Client: The target is a Lar family restriction alleviation protein from Ruminococcus: MKNCFYCGGRKVKYQRDAELRVTVKCEKCGSEVSTPYMTEDSARGYWNMKQASLEHAAKRSRKAAAS

The starting nanobody, numbered sequentially along its chain, is: QVQLVESGGGSVQAGGSLRLSCAASGTTLDDYRMGWFRQAPGKEREGVAALFPLVDLKYYADSVKGRFTVSLDNAKNTVYLQMNSLKPEDTALYYCAAALITGPGNPENVKWNYWGQGTQVTVSA

Computed backbone of the complex, before any changes:
Amino acid sequence: MKNCFYCGGRKVKYQRDAELRVTVKCEKCGSEVSTPYMTEDSARGYWNMKQASLEHAAKRSRKAAAS
Amino acid sequence: QVQLVESGGGSVQAGGSLRLSCAASGTTLDDYRMGWFRQAPGKEREGVAALFPLVDLKYYADSVKGRFTVSLDNAKNTVYLQMNSLKPEDTALYYCAAALITGPGNPENVKWNYWGQGTQVTVSA
């Protein structure tokens, strides 16, 4: 499980919308990502991918600033 | 360099709705986190909502959860704050801000590089 990029929290919770799609929420700060998936396992994978995408963006920005 | 211009403020009665816009120019928003802040007279500025455009990660302060929604229109390079069920205590000057993504952190620990001029929201009883 990737930590929440917003606050560093380690735990998430899951909610479903009316169409049973899963939203992943950080338990600490409540930041959220809506997913197209209906299972918690797939939604967790989606969450992890999105946190990793933000980590990559951060690395790009730090590298650019160092130049 | 990012330039941010807020619009959409105004006066409404309690229970009403407003939509604020934050038009960004000068760059794409993929490398930025976007934030909405507000400041009432005599109070400290507080974070209201945030969005990471790259991945559509959203955050809301407890005081506005369920009432406010942040969203992005990529074609217009504009972030919106939809405010429903407004209360007199929501009265404030609302600011849009942008911060380059350089690492994790909550709004209190992030250096927000760019700020708009603010747009006034007044909610009467």

Consultant: All the structures and outcomes here are computed predictions about the interface, not measurements.

Client: What does P107D do in the first trial?

Consultant: It brings a large predicted loss. Pro107, in the binder's CDR3, rests against target Tyr6, and with aspartate there the nanobody cannot be placed reliably. A charged carboxylate is probably a poor substitute for a nonpolar ring beside that aromatic side chain.

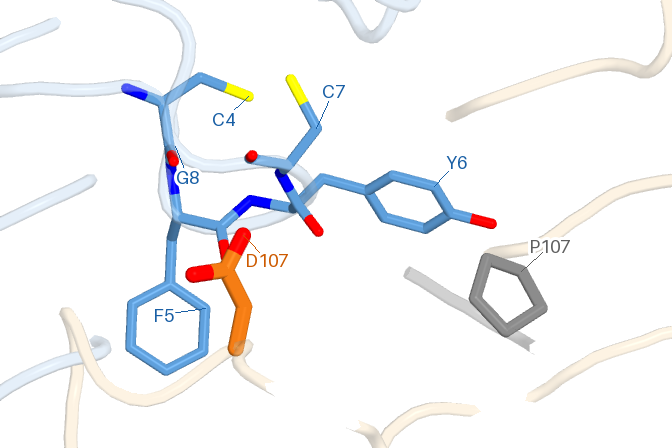
P107D laid onto the parent's pose near target Phe5, Tyr6 and Cys7, with the old side chain gray, the new one orange and target residues blue. Only one of the repeated predictions is pictured each time, with dashes for its possible hydrogen bonds; the discussion ignores those that don't recur across predictions.

Client: And R33H, in CDR1?

Consultant: That ranks far worse. Binder Arg33 only grazes target Phe5, yet the histidine variant has no dependable binding mode. So light a contact does not explain the result.

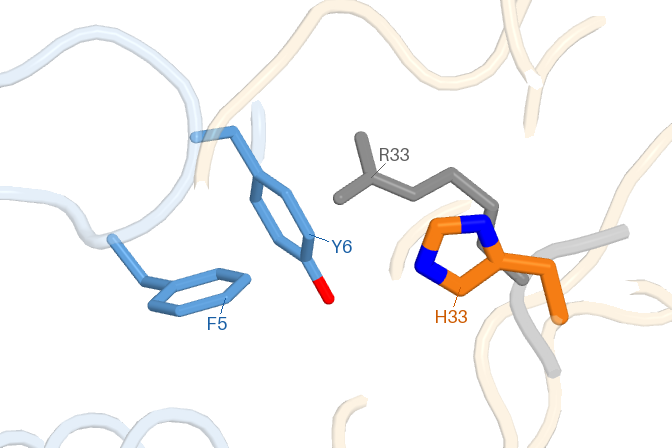
R33H beside target Phe5 and Tyr6.

Client: How does V55I/K58E fare in CDR2?

Consultant: The predicted loss is large. Binder Val55 sits against the target's helical Lys50 and Leu54, while binder Lys58 shares a backbone hydrogen bond with target Glu32. The variant's placement is uncertain. Isoleucine may crowd the helix, or the new glutamate may repel Glu32.

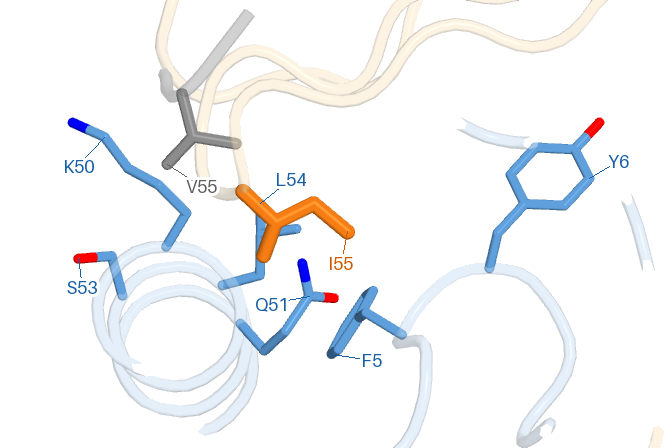
V55I laid onto the parent's pose near target Lys50 and Leu54.

Client: What about L57P?

Consultant: It ranks far worse. Leu57 in CDR2 covers the target's strand residues Ser31, Glu32 and Val33, plus Trp47, and no convincing complex forms with proline. Proline has less reach and restricts the backbone, which could disturb the neighboring hydrogen bond to that strand.

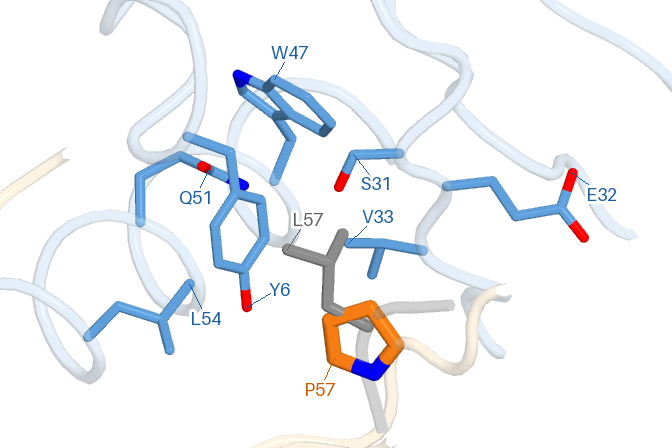
L57P facing target Ser31, Glu32, Val33 and Trp47.

Client: What comes of R33I/Y59M?

Consultant: Another large predicted loss, with the nanobody's position unresolved. Besides replacing Arg33, this removes the CDR2 ring that lies against target Tyr6, Cys29 and Ser31. Flexible methionine may not reproduce that flat surface, though either substitution could contribute.

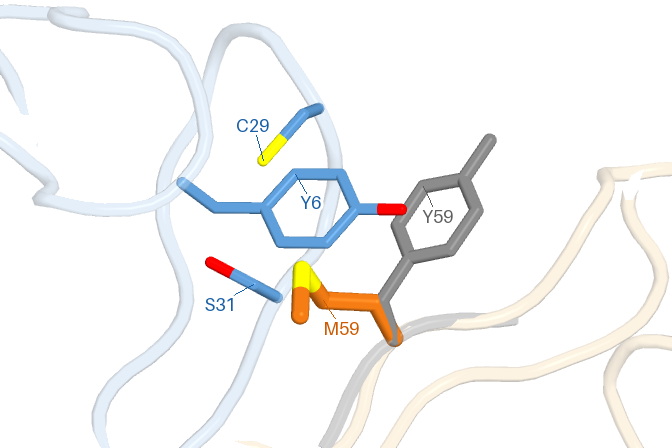
Y59M laid onto the parent's pose near target Tyr6, Cys29 and Ser31.

Client: And R33I/N109D?

Consultant: This pair ranks worse. Ile33 gives up arginine's faint contact with target Phe5, and CDR3 position 109 has no consistent target contact as either residue. The contacts say little about the cause.

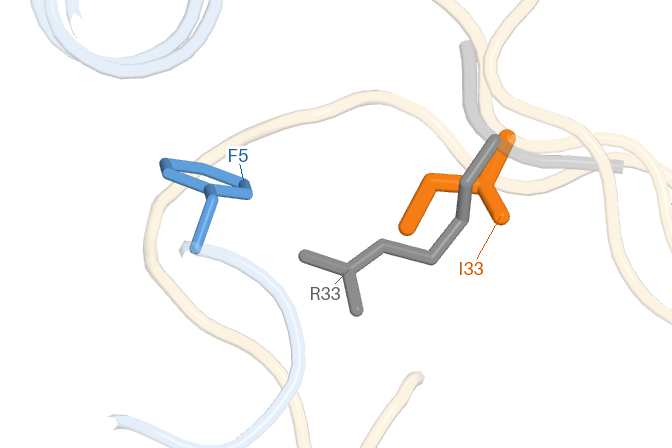
R33I near target Phe5.

Client: What happens with F52I/I101V?

Consultant: It ranks far worse. Phe52 in CDR2 nestles among target Phe5, Tyr6 and Leu54. Ile101 in CDR3 meets target Phe5 and Ala58, and its backbone hydrogen-bonds to Ser61. The variant lacks a trustworthy placement, perhaps because both substitutions shrink the hydrophobic cover around Phe5.

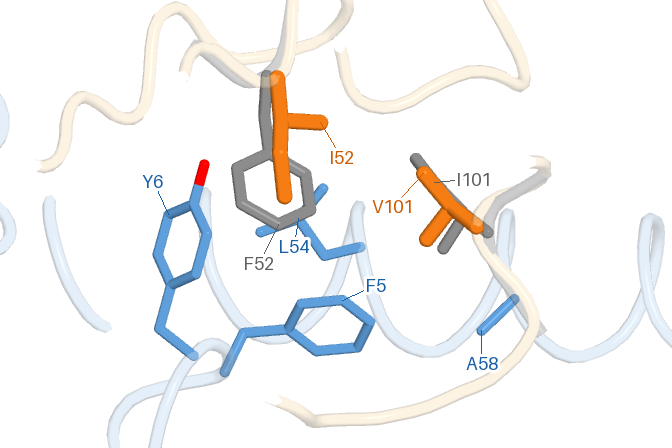
F52I/I101V around target Phe5, Tyr6, Leu54 and Ala58.

Client: How about F52Y/D56E?

Consultant: That gives a predicted gain, and both substitutions enter the parent sequence. Tyr52 keeps an aromatic ring against target Phe5, Tyr6 and Leu54, while Glu56, also in CDR2, skims target Glu32 and Val33 as aspartate does. With the same partners throughout, the contacts do not explain the gain, and neither substitution can take sole credit.

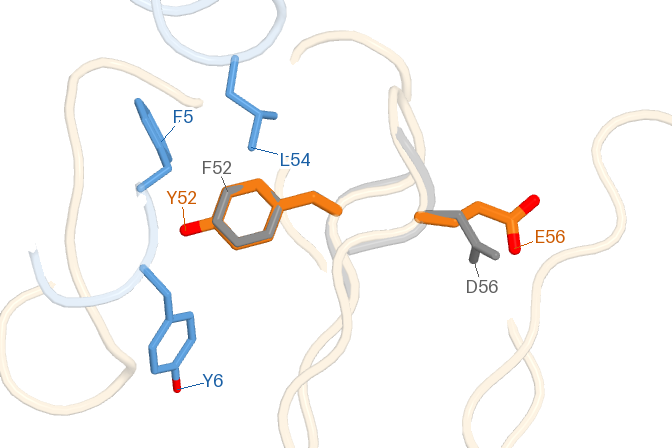
F52Y/D56E with target Phe5, Tyr6 and Leu54.

Client: What does K58T/N106R do to that parent sequence?

Consultant: It causes a large predicted loss. Thr58 retains the backbone bond to target Glu32. In CDR3, however, Asn106 lies against target Tyr6 and bonds to it backbone to backbone, whereas Arg106 here only brushes Tyr6 and Cys7. Loosening that attachment may contribute.

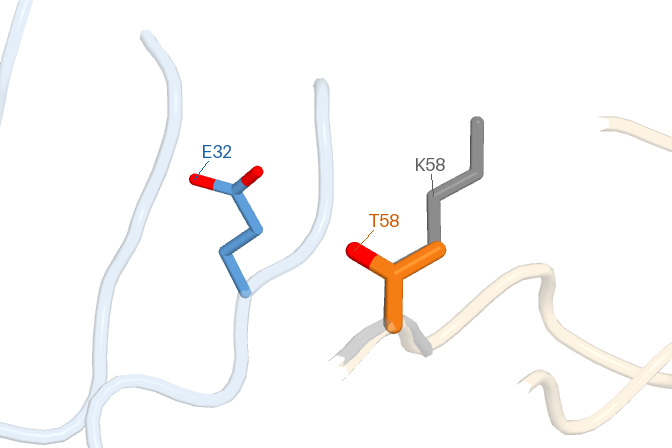
K58T beside target Glu32.

Client: And K58T/Y59W?

Consultant: It ranks far worse. The bond to target Glu32 persists, and Trp59 meets target Tyr6 and Cys29 as tyrosine does. Elsewhere, binder Ala50 and Leu51 gain backbone hydrogen bonds to Tyr6, with Ala50 also leaning on it, while binder Leu57 loses target Val33. This suggests CDR2 settles differently, and the added bonds do not compensate.

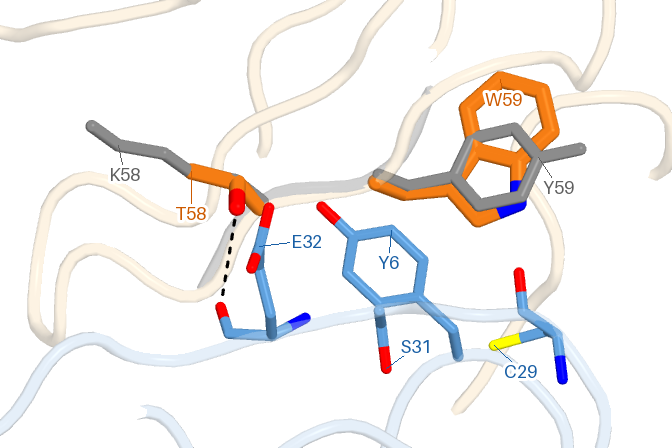
K58T/Y59W with target Tyr6, Cys29, Ser31 and Glu32.

Client: Where does K58T/P107I land?

Consultant: It ranks worse than the parent sequence. Ile107 stays against target Tyr6 and adds a backbone hydrogen bond to it, while Thr58 still bonds to target Glu32. Nothing in those contacts accounts for the loss.

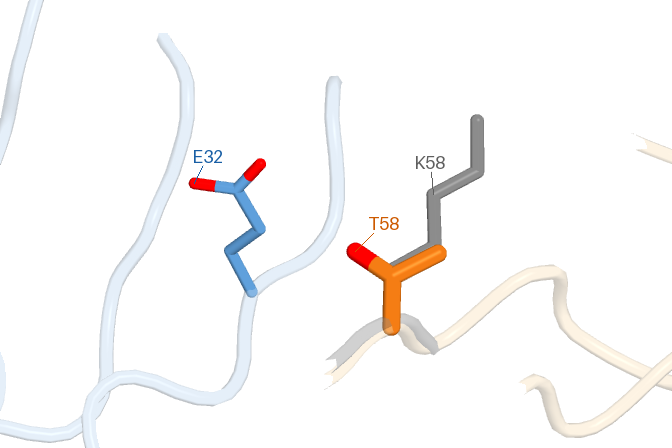
K58T, from the K58T/P107I pair, near target Glu32.

Client: What about K58T alone?

Consultant: It is a predicted loss by itself, so threonine probably burdens the preceding pairs too. The backbone bond to target Glu32 survives, leaving the cause unclear. Lysine's positive charge may be useful near that glutamate, although no salt bridge appears.

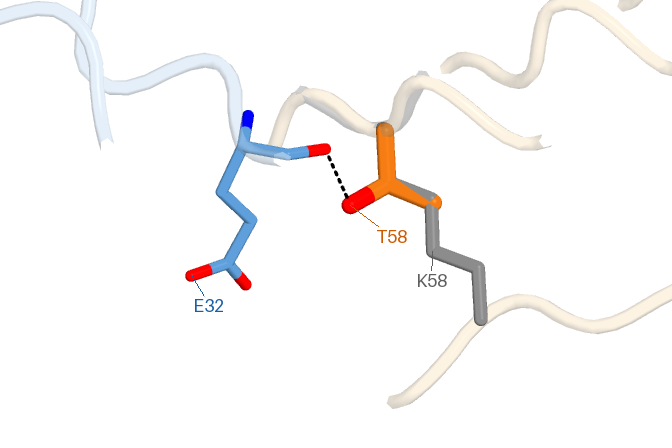
The single substitution K58T next to target Glu32.

Client: And N106R alone?

Consultant: The ranking is essentially unchanged, and the parent sequence stays. Arg106 preserves asparagine's backbone bond and close contact with target Tyr6, and extends to Cys7 without evident benefit. The backbone bond may matter more here than which of these side chains is present.

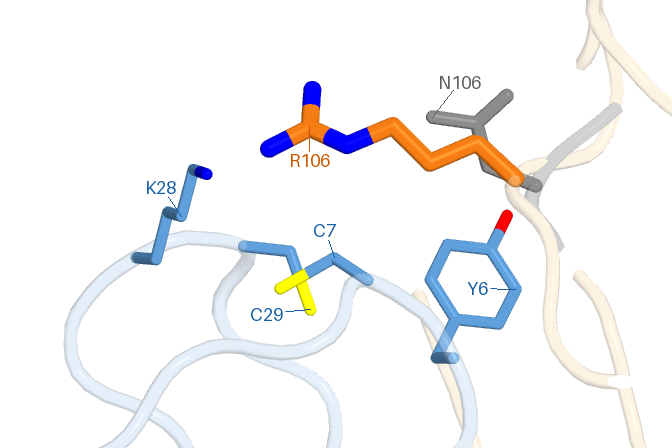
N106R near target Tyr6, Cys7, Lys28 and Cys29.

Client: What does N106R/P107I give?

Consultant: A predicted gain, so both are carried forward. Arg106 holds target Tyr6 and Cys7, despite approaching the like charge of target Lys28. Ile107 keeps proline's contact with Tyr6 and adds a backbone hydrogen bond, plausibly because isoleucine has the amide hydrogen that proline lacks. Binder Leu57 also gains target Leu54, while binder Tyr52 leaves Tyr6. Since N106R alone is neutral, the gain points to Ile107, at least alongside Arg106.

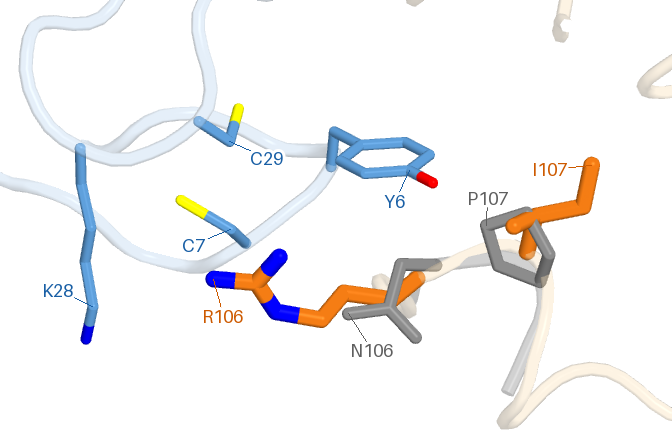
N106R/P107I with target Tyr6, Cys7, Lys28 and Cys29.

Client: How does K58Y/Y59L compare?

Consultant: It ranks far worse. Tyr58 maintains the backbone bond to target Glu32, and Leu59 reaches target Ser31 as well as Tyr6 and Cys29. Binder Tyr52 regains Tyr6, but binder Leu57 lets go of target Leu54. These shifts hardly explain so large a drop, which might reflect losing the charge at 58, the ring at 59, or both.

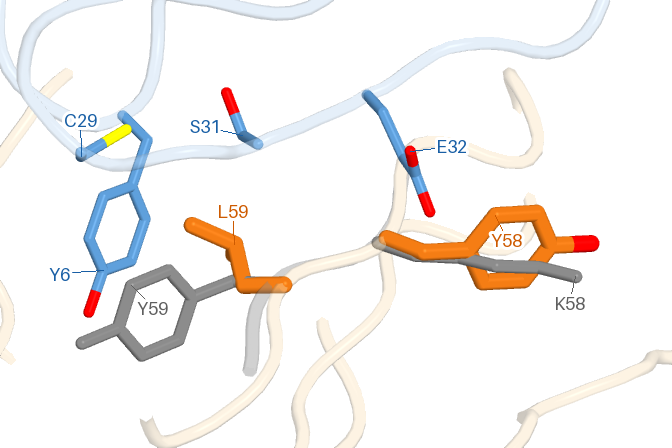
K58Y/Y59L facing target Tyr6, Cys29, Ser31 and Glu32.

Client: And Y59W by itself?

Consultant: It ranks better and joins the parent sequence. Trp59 keeps target Tyr6 and Cys29, adds Ser31, and hydrogen-bonds to the Cys29 backbone. The broader indole ring, with its NH donor, seems to suit this junction of loop and strand. The same substitution fares badly with K58T on an earlier parent sequence, so a losing pair can conceal a useful change.

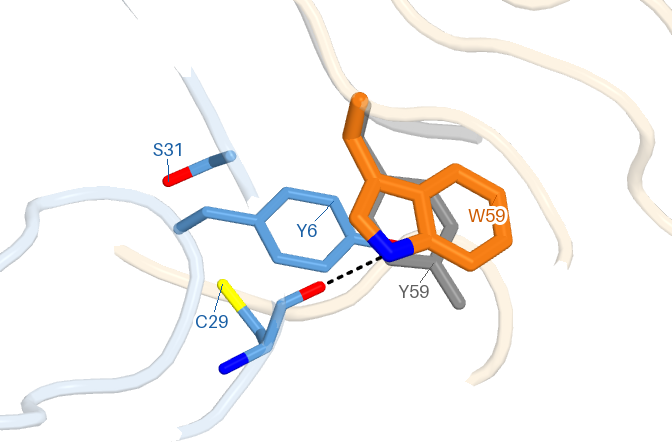
Y59W beside target Tyr6, Cys29 and Ser31.

Client: What does L57P do in this background?

Consultant: Again the predicted loss is large. Binder Leu57 now spans target Ser31, Glu32, Val33, Trp47 and Leu54, and proline leaves the complex without a reliable arrangement. The gains elsewhere apparently cannot replace this link between the target's strand and helix.

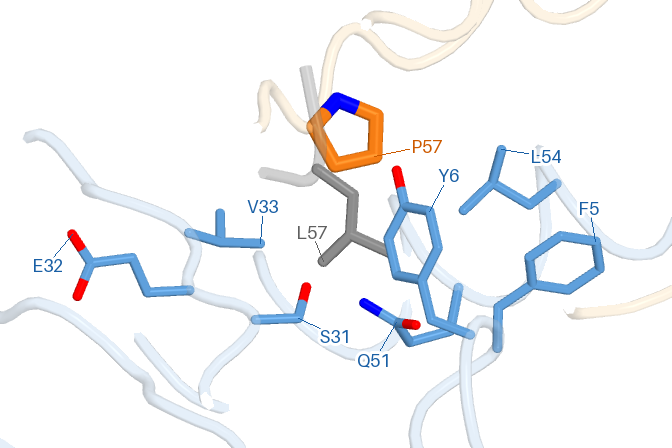
L57P near target Ser31, Glu32, Val33 and Leu54.

Client: Which design is best overall?

Consultant: The one carrying F52Y/D56E/Y59W/N106R/P107I. It ranks far better than the start, and its interface is predicted with confidence: QVQLVESGGGSVQAGGSLRLSCAASGTTLDDYRMGWFRQAPGKEREGVAALYPLVELKWYADSVKGRFTVSLDNAKNTVYLQMNSLKPEDTALYYCAAALITGPGRIENVKWNYWGQGTQVTVSA

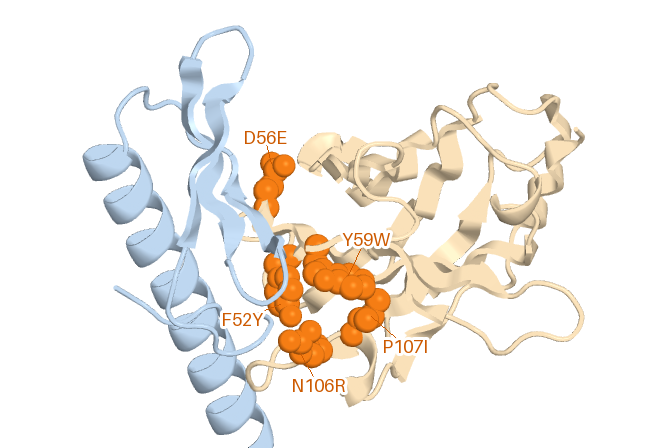
The whole final complex, with the target pale blue, the binder pale orange and side chains that differ from the start as orange spheres.

Client: So what does this target want from a binder?

Consultant: The predictions favor nonpolar cover and backbone hydrogen bonds around the target's Phe5 and Tyr6 loop. Binder Tyr52, Ile101 and Pro104 surround Phe5, while Gly105, Arg106 and Ile107 bond to the loop through their backbones. Position 106 accepts asparagine or arginine, and 107 does best with hydrophobic isoleucine next to that arginine.

In CDR2, they favor an aromatic ring at 52, leucine at 57, lysine at 58 and tryptophan at 59. Along the target's helix, the best design retains binder Leu54 against Ser53, Val55 against Lys50 and Leu54, Leu100 through Thr102 beside Ser61 and Arg62, and Asp31 in a salt bridge with Arg60, though no trial isolates these.

They disfavor proline at binder position 57, aspartate at 107, threonine at 58 and histidine at 33. Nonaromatic residues at 52 or 59 also look risky, on the evidence of paired substitutions only. Arg33 and Lys58 are best kept, since every tested variant replacing either ranks worse, however little their side chains appear to touch the target.